Designing a minibinder for a DUF5615 domain-containing protein

The target is a DUF5615 domain-containing protein from Ignavibacteriota.

Target sequence: MKLLLDQNLSYKLCDKLKNIFPEVIHVKKLGLEKDNDDDLWEFAKNNSFIIVTKDSDFNEKAVIKGFPPKTIWIKKGNCSTNEIEKILKNKFLEIKNFSEDTQNSILILI

Starting binder sequence: SGNVLLLSAPEDISEEELERLSEEYGVPIAIVESAEDLRKAVEAVRKEAKEKGASIIVPGPMNLEELEEYLKKQ

Predicted structure:
């Protein structure tokens, strides 16, 4: 499974997660940090990434366009990068199952 | 640890059928056709999901037959 971290998440998560998640990249590494959500959506779709974000903007795209790409929406309020790391690691098996499923579009972590 | 299910469904499934399936499988089901519908549905179940330590999962659109098969797997 391949995770693409949106600009509202710290790029430092990539190193924190790489011992558990096989591939984690941040939009900053791709030069997409300044692009609109459409460019990120299409990149994720074309390269089989799951978008991970804290904001709701991808929810509208997911409802209208469907998947791929799948979306993980972290709806936990104010969270430090360390708290987000813990959430994602604690939910690893659930995220893995979600990534492999053929029917699910959005996973919301609260 | 169980997931709470929110469903994106086409309008070709009646509310009566959704209510029947929701009761039969013991799963809340909401029709989501917009980001606003999704936001409302998430808020409706957020407190219960948080208390149970559950995530919320949203399938893609499906017809009635696909929905019944999906619910049997849950």
């Amino acid at each position: 499974m391949k995770l693409l971290l949106d600009q509202n998440l710290s790029y430092k998560l990539c190193d924190k997660l790489k011992n558990i998640f096989p591939e984690v990249i941040h939009v900053k590494k791709l030069g997409l940090e300044k692009d609109n959500d459409d460019d990120l959506w299409e990149f994720a779709k074309n390269n089989s990434f799951i978008i991970v974000t804290k904001d709701s903007d991808f929810n509208e795209k997911a409802v209208i366009k469907g998947f791929p790409p799948k979306t993980i929406w972290i709806k936990k309020g104010n969270c430090s990068t360390n708290e987000i790391e813990k959430i994602l690691k604690n939910k690893f098996l659930e995220i893995k199952n979600f990534s492999e499923d053929t029917q699910n579009s959005i996973l919301i972590l609260i | 640890s169980g997931n709470v299910l929110l469903l994106s469904a086409p309008e070709d499934i009646s509310e009566e059928e959704l209510e029947r399936l929701s009761e039969e499988y013991g799963v809340p089901i909401a029709i989501v056709e917009s980001a606003e519908d999704l936001r409302k549905a998430v808020e409706a179940v957020r407190k219960e999901a948080k208390e149970k330590g559950a995530s919320i999962i949203v399938p893609g659109p499906m017809n009635l037959e696909e929905l019944e098969e999906y619910l049997k797997k849950q």

Every structure and effect described here comes from computational prediction rather than measurement.

Q: Binder A49, in helix 2, grazes target I110. Binder S55, in strand 3, hydrogen-bonds to target E94, and loop residue G60 bonds backbone to backbone with target Q103. If A49->S, S55->V and G60->H were adopted, would they be worth keeping?

A: No, predicted binding falls steeply, and the binder cannot be placed reliably. Valine lacks serine's hydroxyl, and histidine may not suit glycine's backbone shape, but this design cannot separate the causes.

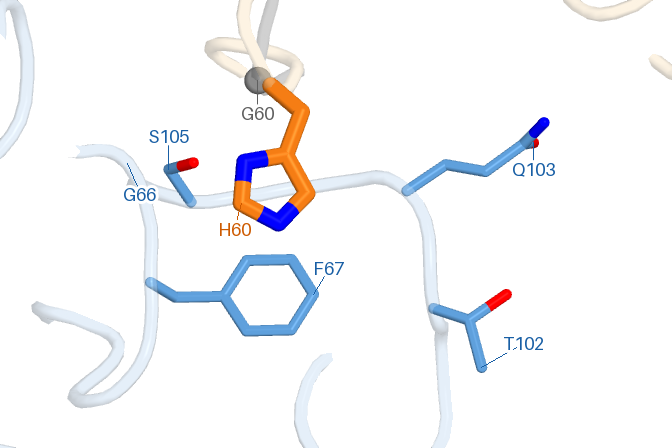
G60->H near target F67, Q103 and S105, with the old side chain gray, the new one orange and target residues blue. Throughout, dashed lines are the polar contacts of just the one model drawn; some don't hold up in repeat predictions, and the text doesn't count them.

Q: Binder P59, in strand 3, only brushes target Q103, N104 and S105. Is the predicted effect of P59->K on affinity positive, negative or null?

A: Positive, and this becomes the best design so far. K59 forms a salt bridge with target D101, lies against Q103 and hydrogen-bonds to N104. Binder P61 gains a backbone hydrogen bond to target Q103, although binder I57 and Y70 give up contacts in this region. Lysine probably helps by reaching charged and polar partners that proline cannot.

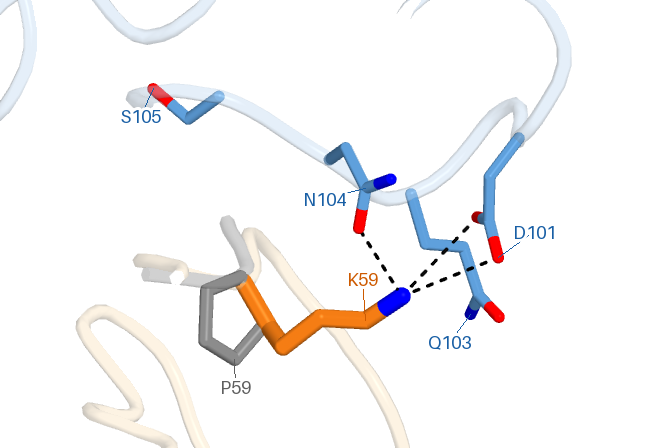
P59->K beside target D101, Q103, N104 and S105.

Q: Binder A35, in helix 2, rests against target E60. What is your best estimate: does A35->P strengthen, weaken or preserve binding?

A: It weakens it greatly, by this estimate. P35 touches target E60 and I64, and binder L38 reaches target V63, but the bond from binder P61 to target Q103 disappears. Proline's rigid ring may shift how the helix sits, at a cost elsewhere.

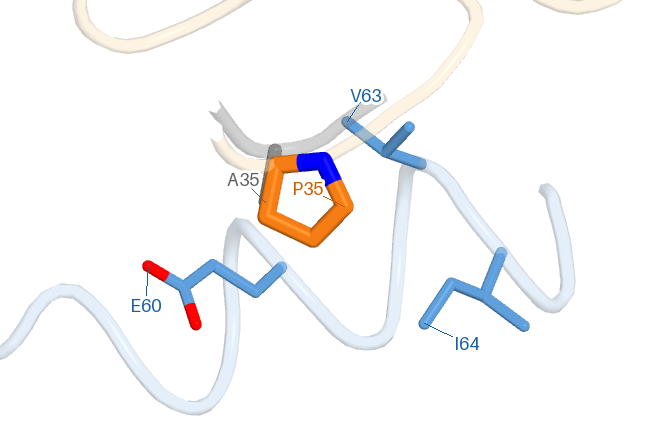
A35->P near target E60, V63 and I64.

Q: Binder A35 touches target E60, its helix neighbor L38 touches target N59, and binder S55 bonds to target E94. Should A35->P, L38->F and S55->V go into an affinity-maturation round together?

A: No; they seem to undermine predicted binding severely, and no dependable complex emerges. A35->P is costly even alone, so we learn little about the other two.

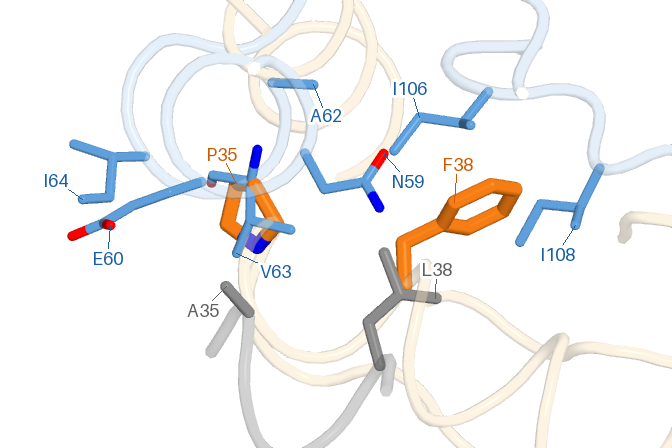
L38->F and A35->P laid onto the earlier design's pose, near target N59, E60, V63 and I64.

Q: Take S55->V alone, at the binder serine that hydrogen-bonds to target E94. Does this variant show enhanced predicted affinity over the best design so far?

A: No, it is greatly diminished, and the binder's placement becomes uncertain. Valine generally suits strands, but it cannot donate a side-chain hydrogen bond to a carboxylate, which seems to matter more here. This substitution could by itself account for both earlier losses that include it.

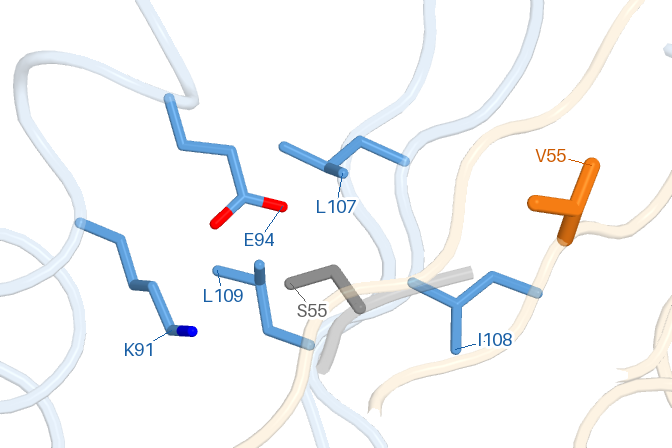
S55->V laid onto the earlier design's pose, near target K91, E94 and L107.

Q: Binder E33 sits in a loop and makes only glancing contact with target V63. Could E33->I weaken the interaction?

A: Yes, it is predicted to. I33 comes no closer to real contact with target V63, so the added hydrophobic surface finds no partner. The contacts do not explain the decline.

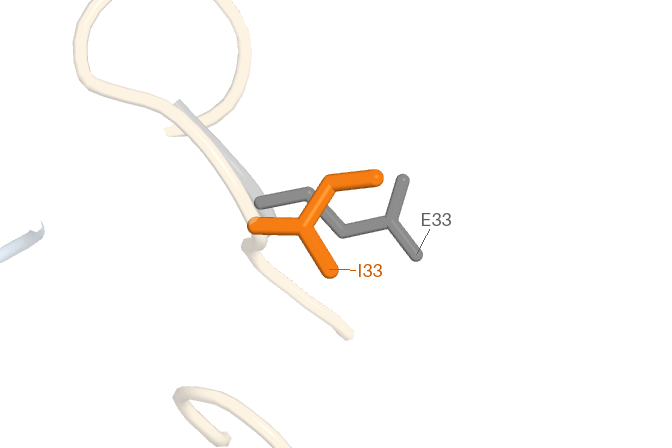
E33->I, with no target residue close enough to be drawn.

Q: Binder A35 touches target E60, binder K59 engages target D101, Q103 and N104, and binder M62 lies on target Q103 from a loop. If A35->G, K59->E and M62->I were adopted, would they be worth keeping?

A: No, computed binding drops sharply, with no trustworthy arrangement of the chains. Glutamate would face target D101 with a like charge, and glycine tends to loosen helices. Either could contribute, as could the isoleucine.

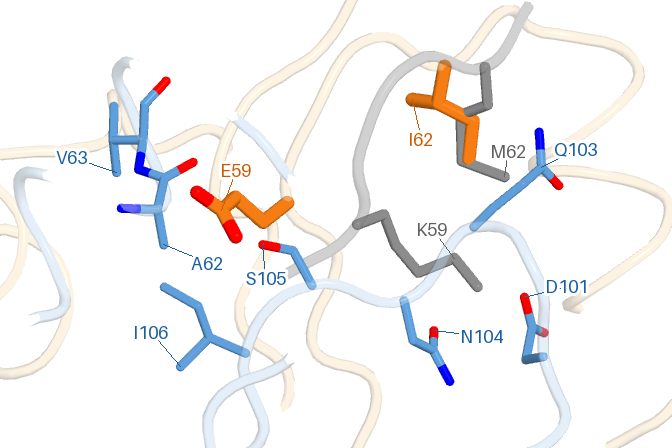
K59->E and M62->I laid onto the earlier design's pose, near target D101, Q103 and N104.

Q: Binder L38 presses against target N59. Is the predicted effect of L38->Q positive, negative or null?

A: Negative. Q38 hydrogen-bonds to target N59 and touches V63, and binder V42 reaches target I108, but binder P61 loses its bond to target Q103. A polar amide may be a poor trade for leucine beside this partly hydrophobic surface, even with a new hydrogen bond.

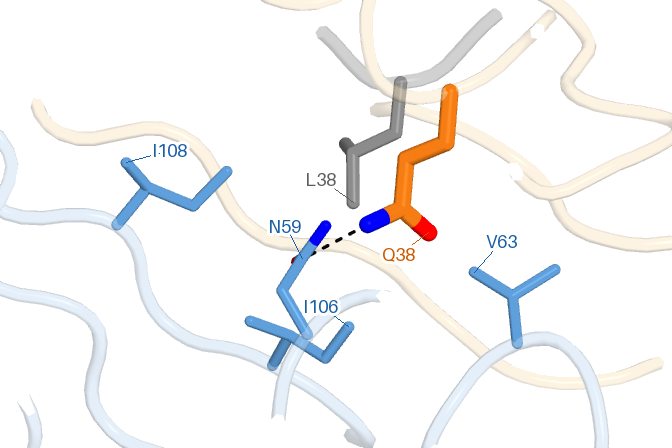
L38->Q near target N59, V63, I106 and I108.

Q: Stay with binder L38 and its contact with target N59. Would you estimate that L38->W strengthens, weakens or preserves binding?

A: The estimate is a large weakening. W38 spreads across target N59, E60, V63 and W73. Binder R39 gains a salt bridge to target E60, and binder V42 and I57 add contacts, yet the bond from binder P61 to target Q103 is lost. Tryptophan may be bulky enough to nudge the binder out of position. More contact need not mean a better fit.

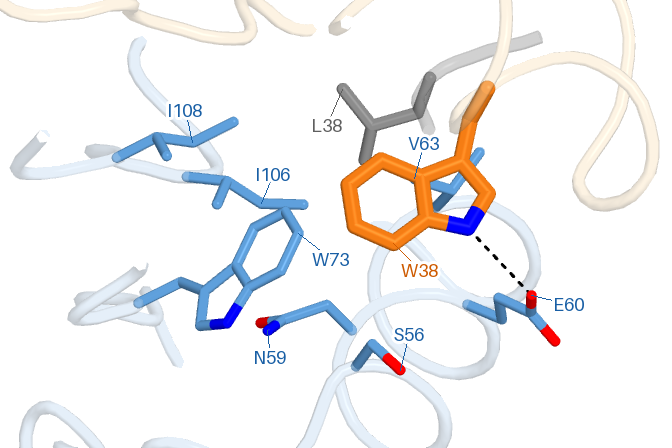
L38->W among target N59, E60, V63 and W73.

Q: Binder K50, in helix 2, touches target I110 and lies near the like charge of K76. Binder I56, in strand 3, pairs its backbone with target I108 and nestles against I108 and I110. Binder P61 bonds to target Q103. Should K50->H, I56->K and P61->A go forward for maturation?

A: No; predicted binding suffers badly, and the complex is no longer credibly modelled. Placing a charge against the target's isoleucines is a plausible cause, though it is not isolated here.

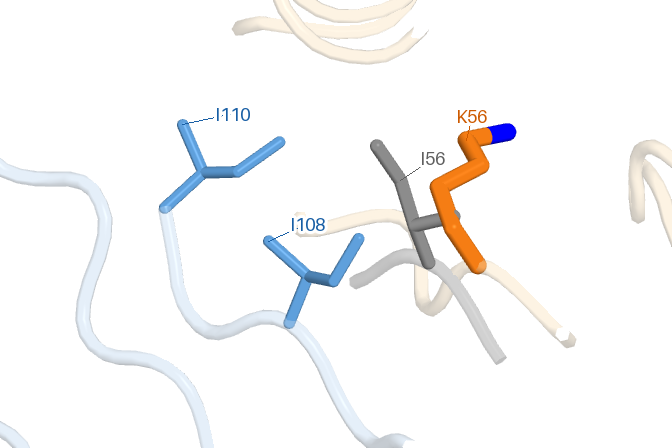
I56->K beside target I108 and I110.

Q: Binder K50 leans on target I110, close to target K76. Does the K50->R variant show enhanced predicted affinity?

A: No, diminished. R50 only skims target I110, and binder R46 loses its own contact with that residue. Arginine keeps the charge but apparently covers this hydrophobic spot less well.

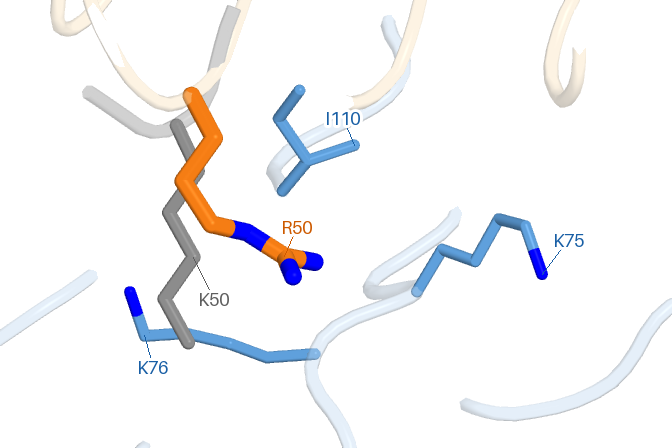
K50->R near target K75, K76 and I110.

Q: Binder E33 grazes target V63, binder I56 sits against target I108 and I110, and binder M62 touches target Q103. Could E33->P, I56->Y and M62->F weaken the interaction?

A: Yes, the predicted weakening is severe, and the binder finds no convincing position. The aromatic rings may crowd the paired strands, or proline may distort its loop; we cannot tell which.

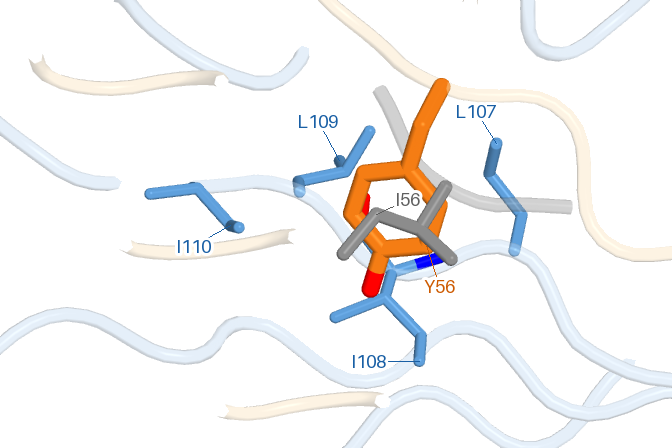
I56->Y laid onto the earlier design's pose, beside target L107, I108, L109 and I110.

Q: Binder A35 and L38 touch target E60 and N59 respectively, while binder K59 forms its salt bridge to target D101. If A35->S, L38->F and K59->Q were adopted, would they be worth keeping?

A: No, predicted binding declines greatly, leaving the docking in doubt. Neutral glutamine cannot keep the salt bridge, which may be part of the reason, but the blame cannot be divided.

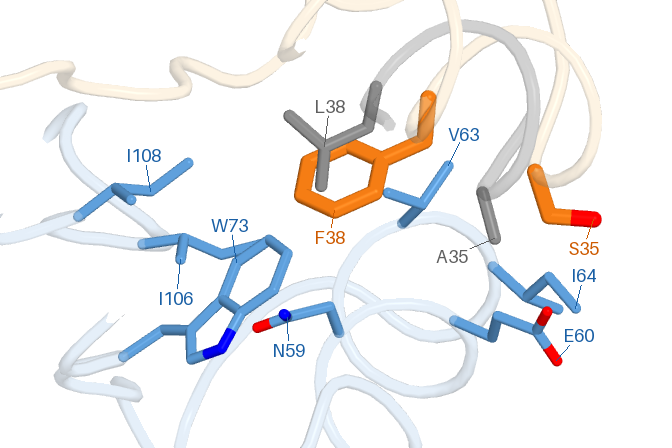
L38->F and A35->S near target N59, E60, V63, I64 and W73.

Q: Binder P61, in the loop after strand 3, hydrogen-bonds through its backbone to target Q103. Is the predicted effect of P61->G positive, negative or null?

A: Strongly negative, with no reliable bound structure. Glycine could in principle make the same bond, so proline's value probably lies in its stiffness, which holds the loop ready for the target.

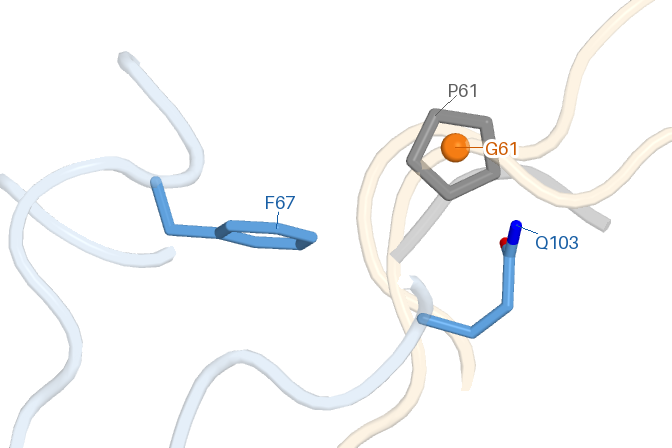
P61->G near target F67 and Q103.

Q: Binder K50 lies by target I110 and K76, binder S55 bonds to target E94, and binder K59 engages target D101, Q103 and N104. Would you estimate that K50->E, S55->D and K59->Y together strengthen, weaken or preserve binding?

A: They weaken it greatly, by this estimate. E50 still touches target I110. D55 meets target L107 and forms a salt bridge with K91, but sits near the like charge of E94. Y59 touches target Q103 and N104 without bridging to D101. Binder A35 and I57 gain contacts, while binder R46 and P61 lose theirs. The gains apparently cannot offset the repulsion and lost bonds.

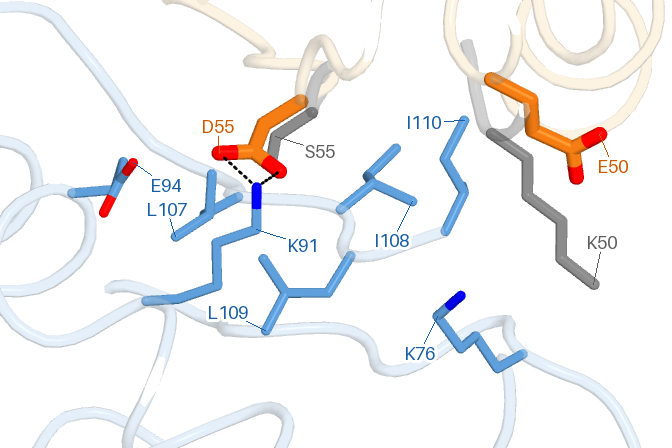
S55->D and K50->E near target K76, K91, E94, L107 and I110.

Q: Consider binder K50 alone, touching target I110 near K76. Should K50->E go into the maturation round?

A: It is optional; predicted binding seems unaffected, and we keep lysine. E50 preserves contact with target I110 and removes the like-charge pairing, suggesting that packing matters more than charge here. The previous design's loss therefore probably traces to S55->D, K59->Y or both.

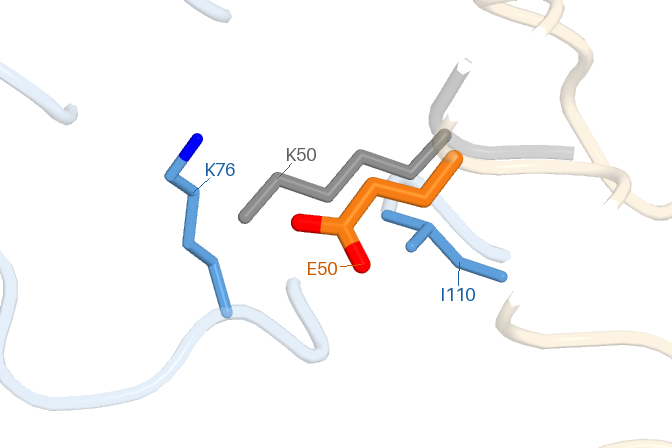
K50->E near target K76 and I110.

Q: Binder I57, in strand 3, lightly touches target N104, I106 and L107. Does the I57->M variant show enhanced predicted affinity?

A: No, it is much diminished. M57 reaches target F98, N104 and L107, but binder P61 again loses its bond to target Q103. A longer, unbranched side chain may support the strand less well than isoleucine does.

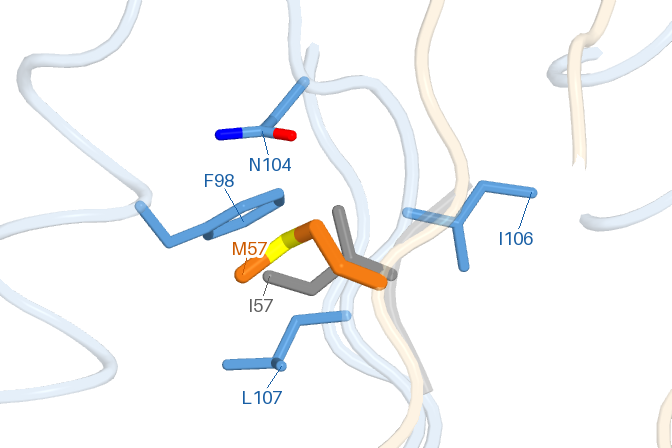
I57->M among target F98, N104, I106 and L107.

Q: In binder helix 2, E36 has no steady target contact, L38 touches target N59, and R46 touches target I110. Could E36->K, L38->F and R46->E weaken the interaction?

A: Unlikely; they are predicted to strengthen it, and this becomes the best design so far. F38 covers target N59, E60, V63 and W73, E46 forms a salt bridge with target K75, and K36 still has no steady partner. Binder A35 shifts from target E60 to I64, binder V42 and I57 gain contacts, and binder E43 gives up its bridge to target K75.

Phenylalanine reaches the same residues as tryptophan did, yet the bond from binder P61 to target Q103 survives. A better-sized ring and a complementary charge are both plausible reasons for the gain, but no substitution here is tested alone.

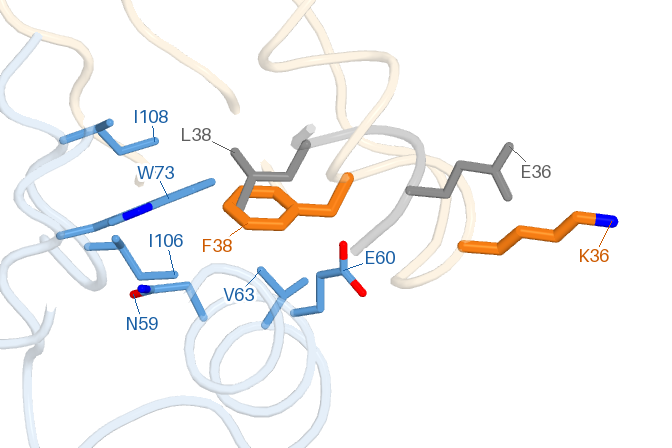
L38->F and E36->K, with target N59, E60, V63, W73, I106 and I108.

Q: Binder K50 touches target I110, binder I57 now touches target N104, and binder E66, in helix 3, hydrogen-bonds to target Q103. If K50->Y, I57->V and E66->H were adopted, would they be worth keeping?

A: No, predicted binding declines. V57 keeps target N104, but Y50 makes only faint contact with I110, and H66 has no steady partner. Binder A35 and F38 rearrange their contacts, and binder P61 lets go of target Q103. The looser hold on target Q103 and I110 may explain the result, though no single substitution can be blamed.

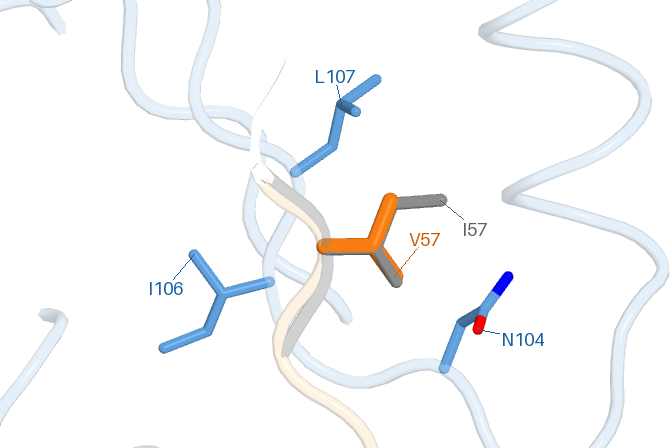
I57->V near target N104, I106 and L107.

The best design overall carries P59->K together with E36->K, L38->F and R46->E. Its predicted binding is far better than the starting design's, and its interface is modelled with confidence.

Final binder sequence: SGNVLLLSAPEDISEEELERLSEEYGVPIAIVESAKDFRKAVEAVEKEAKEKGASIIVKGPMNLEELEEYLKKQ

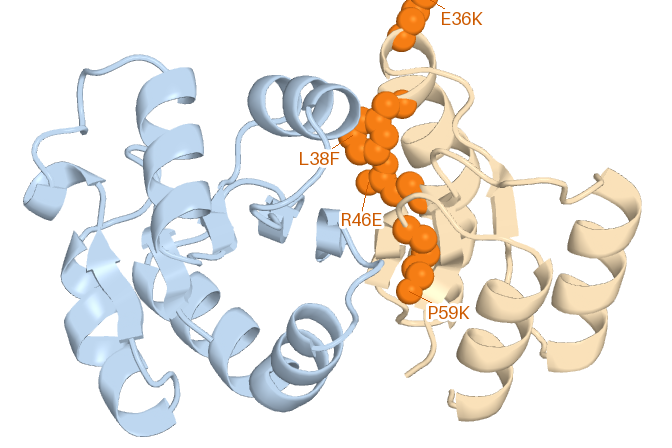
The final complex, with the target pale blue, the binder pale orange and side chains that differ from the start as orange spheres.

What does this target want? The predictions favor a binder strand, I56 through V58, paired by backbone hydrogen bonds with the target strand from S105 to I108, with branched hydrophobic side chains against target I106, I108 and I110. Polar anchors flank it: a small hydrogen-bond donor at binder 55 for target E94, and lysine at binder 59 for target D101 and N104. Binder G60, a rigid P61, M62 and E66 then hold target Q103. The P61 bond is missing from many designs that rank lower, even those that add contacts elsewhere.

Along binder helix 2, the favored design has a small alanine at 35, phenylalanine at 38 over target V63 and W73, and an acid at 46 facing target K75, though the last two are supported only jointly with E36->K. Binder V42 lies against target W73, K75 and I108, and binder 50 can carry either charge provided it stays against target I110. The predictions argue against isoleucine at binder 33, proline at 35, glutamine or tryptophan at 38, arginine at 50, valine at 55, methionine at 57 and glycine at 61.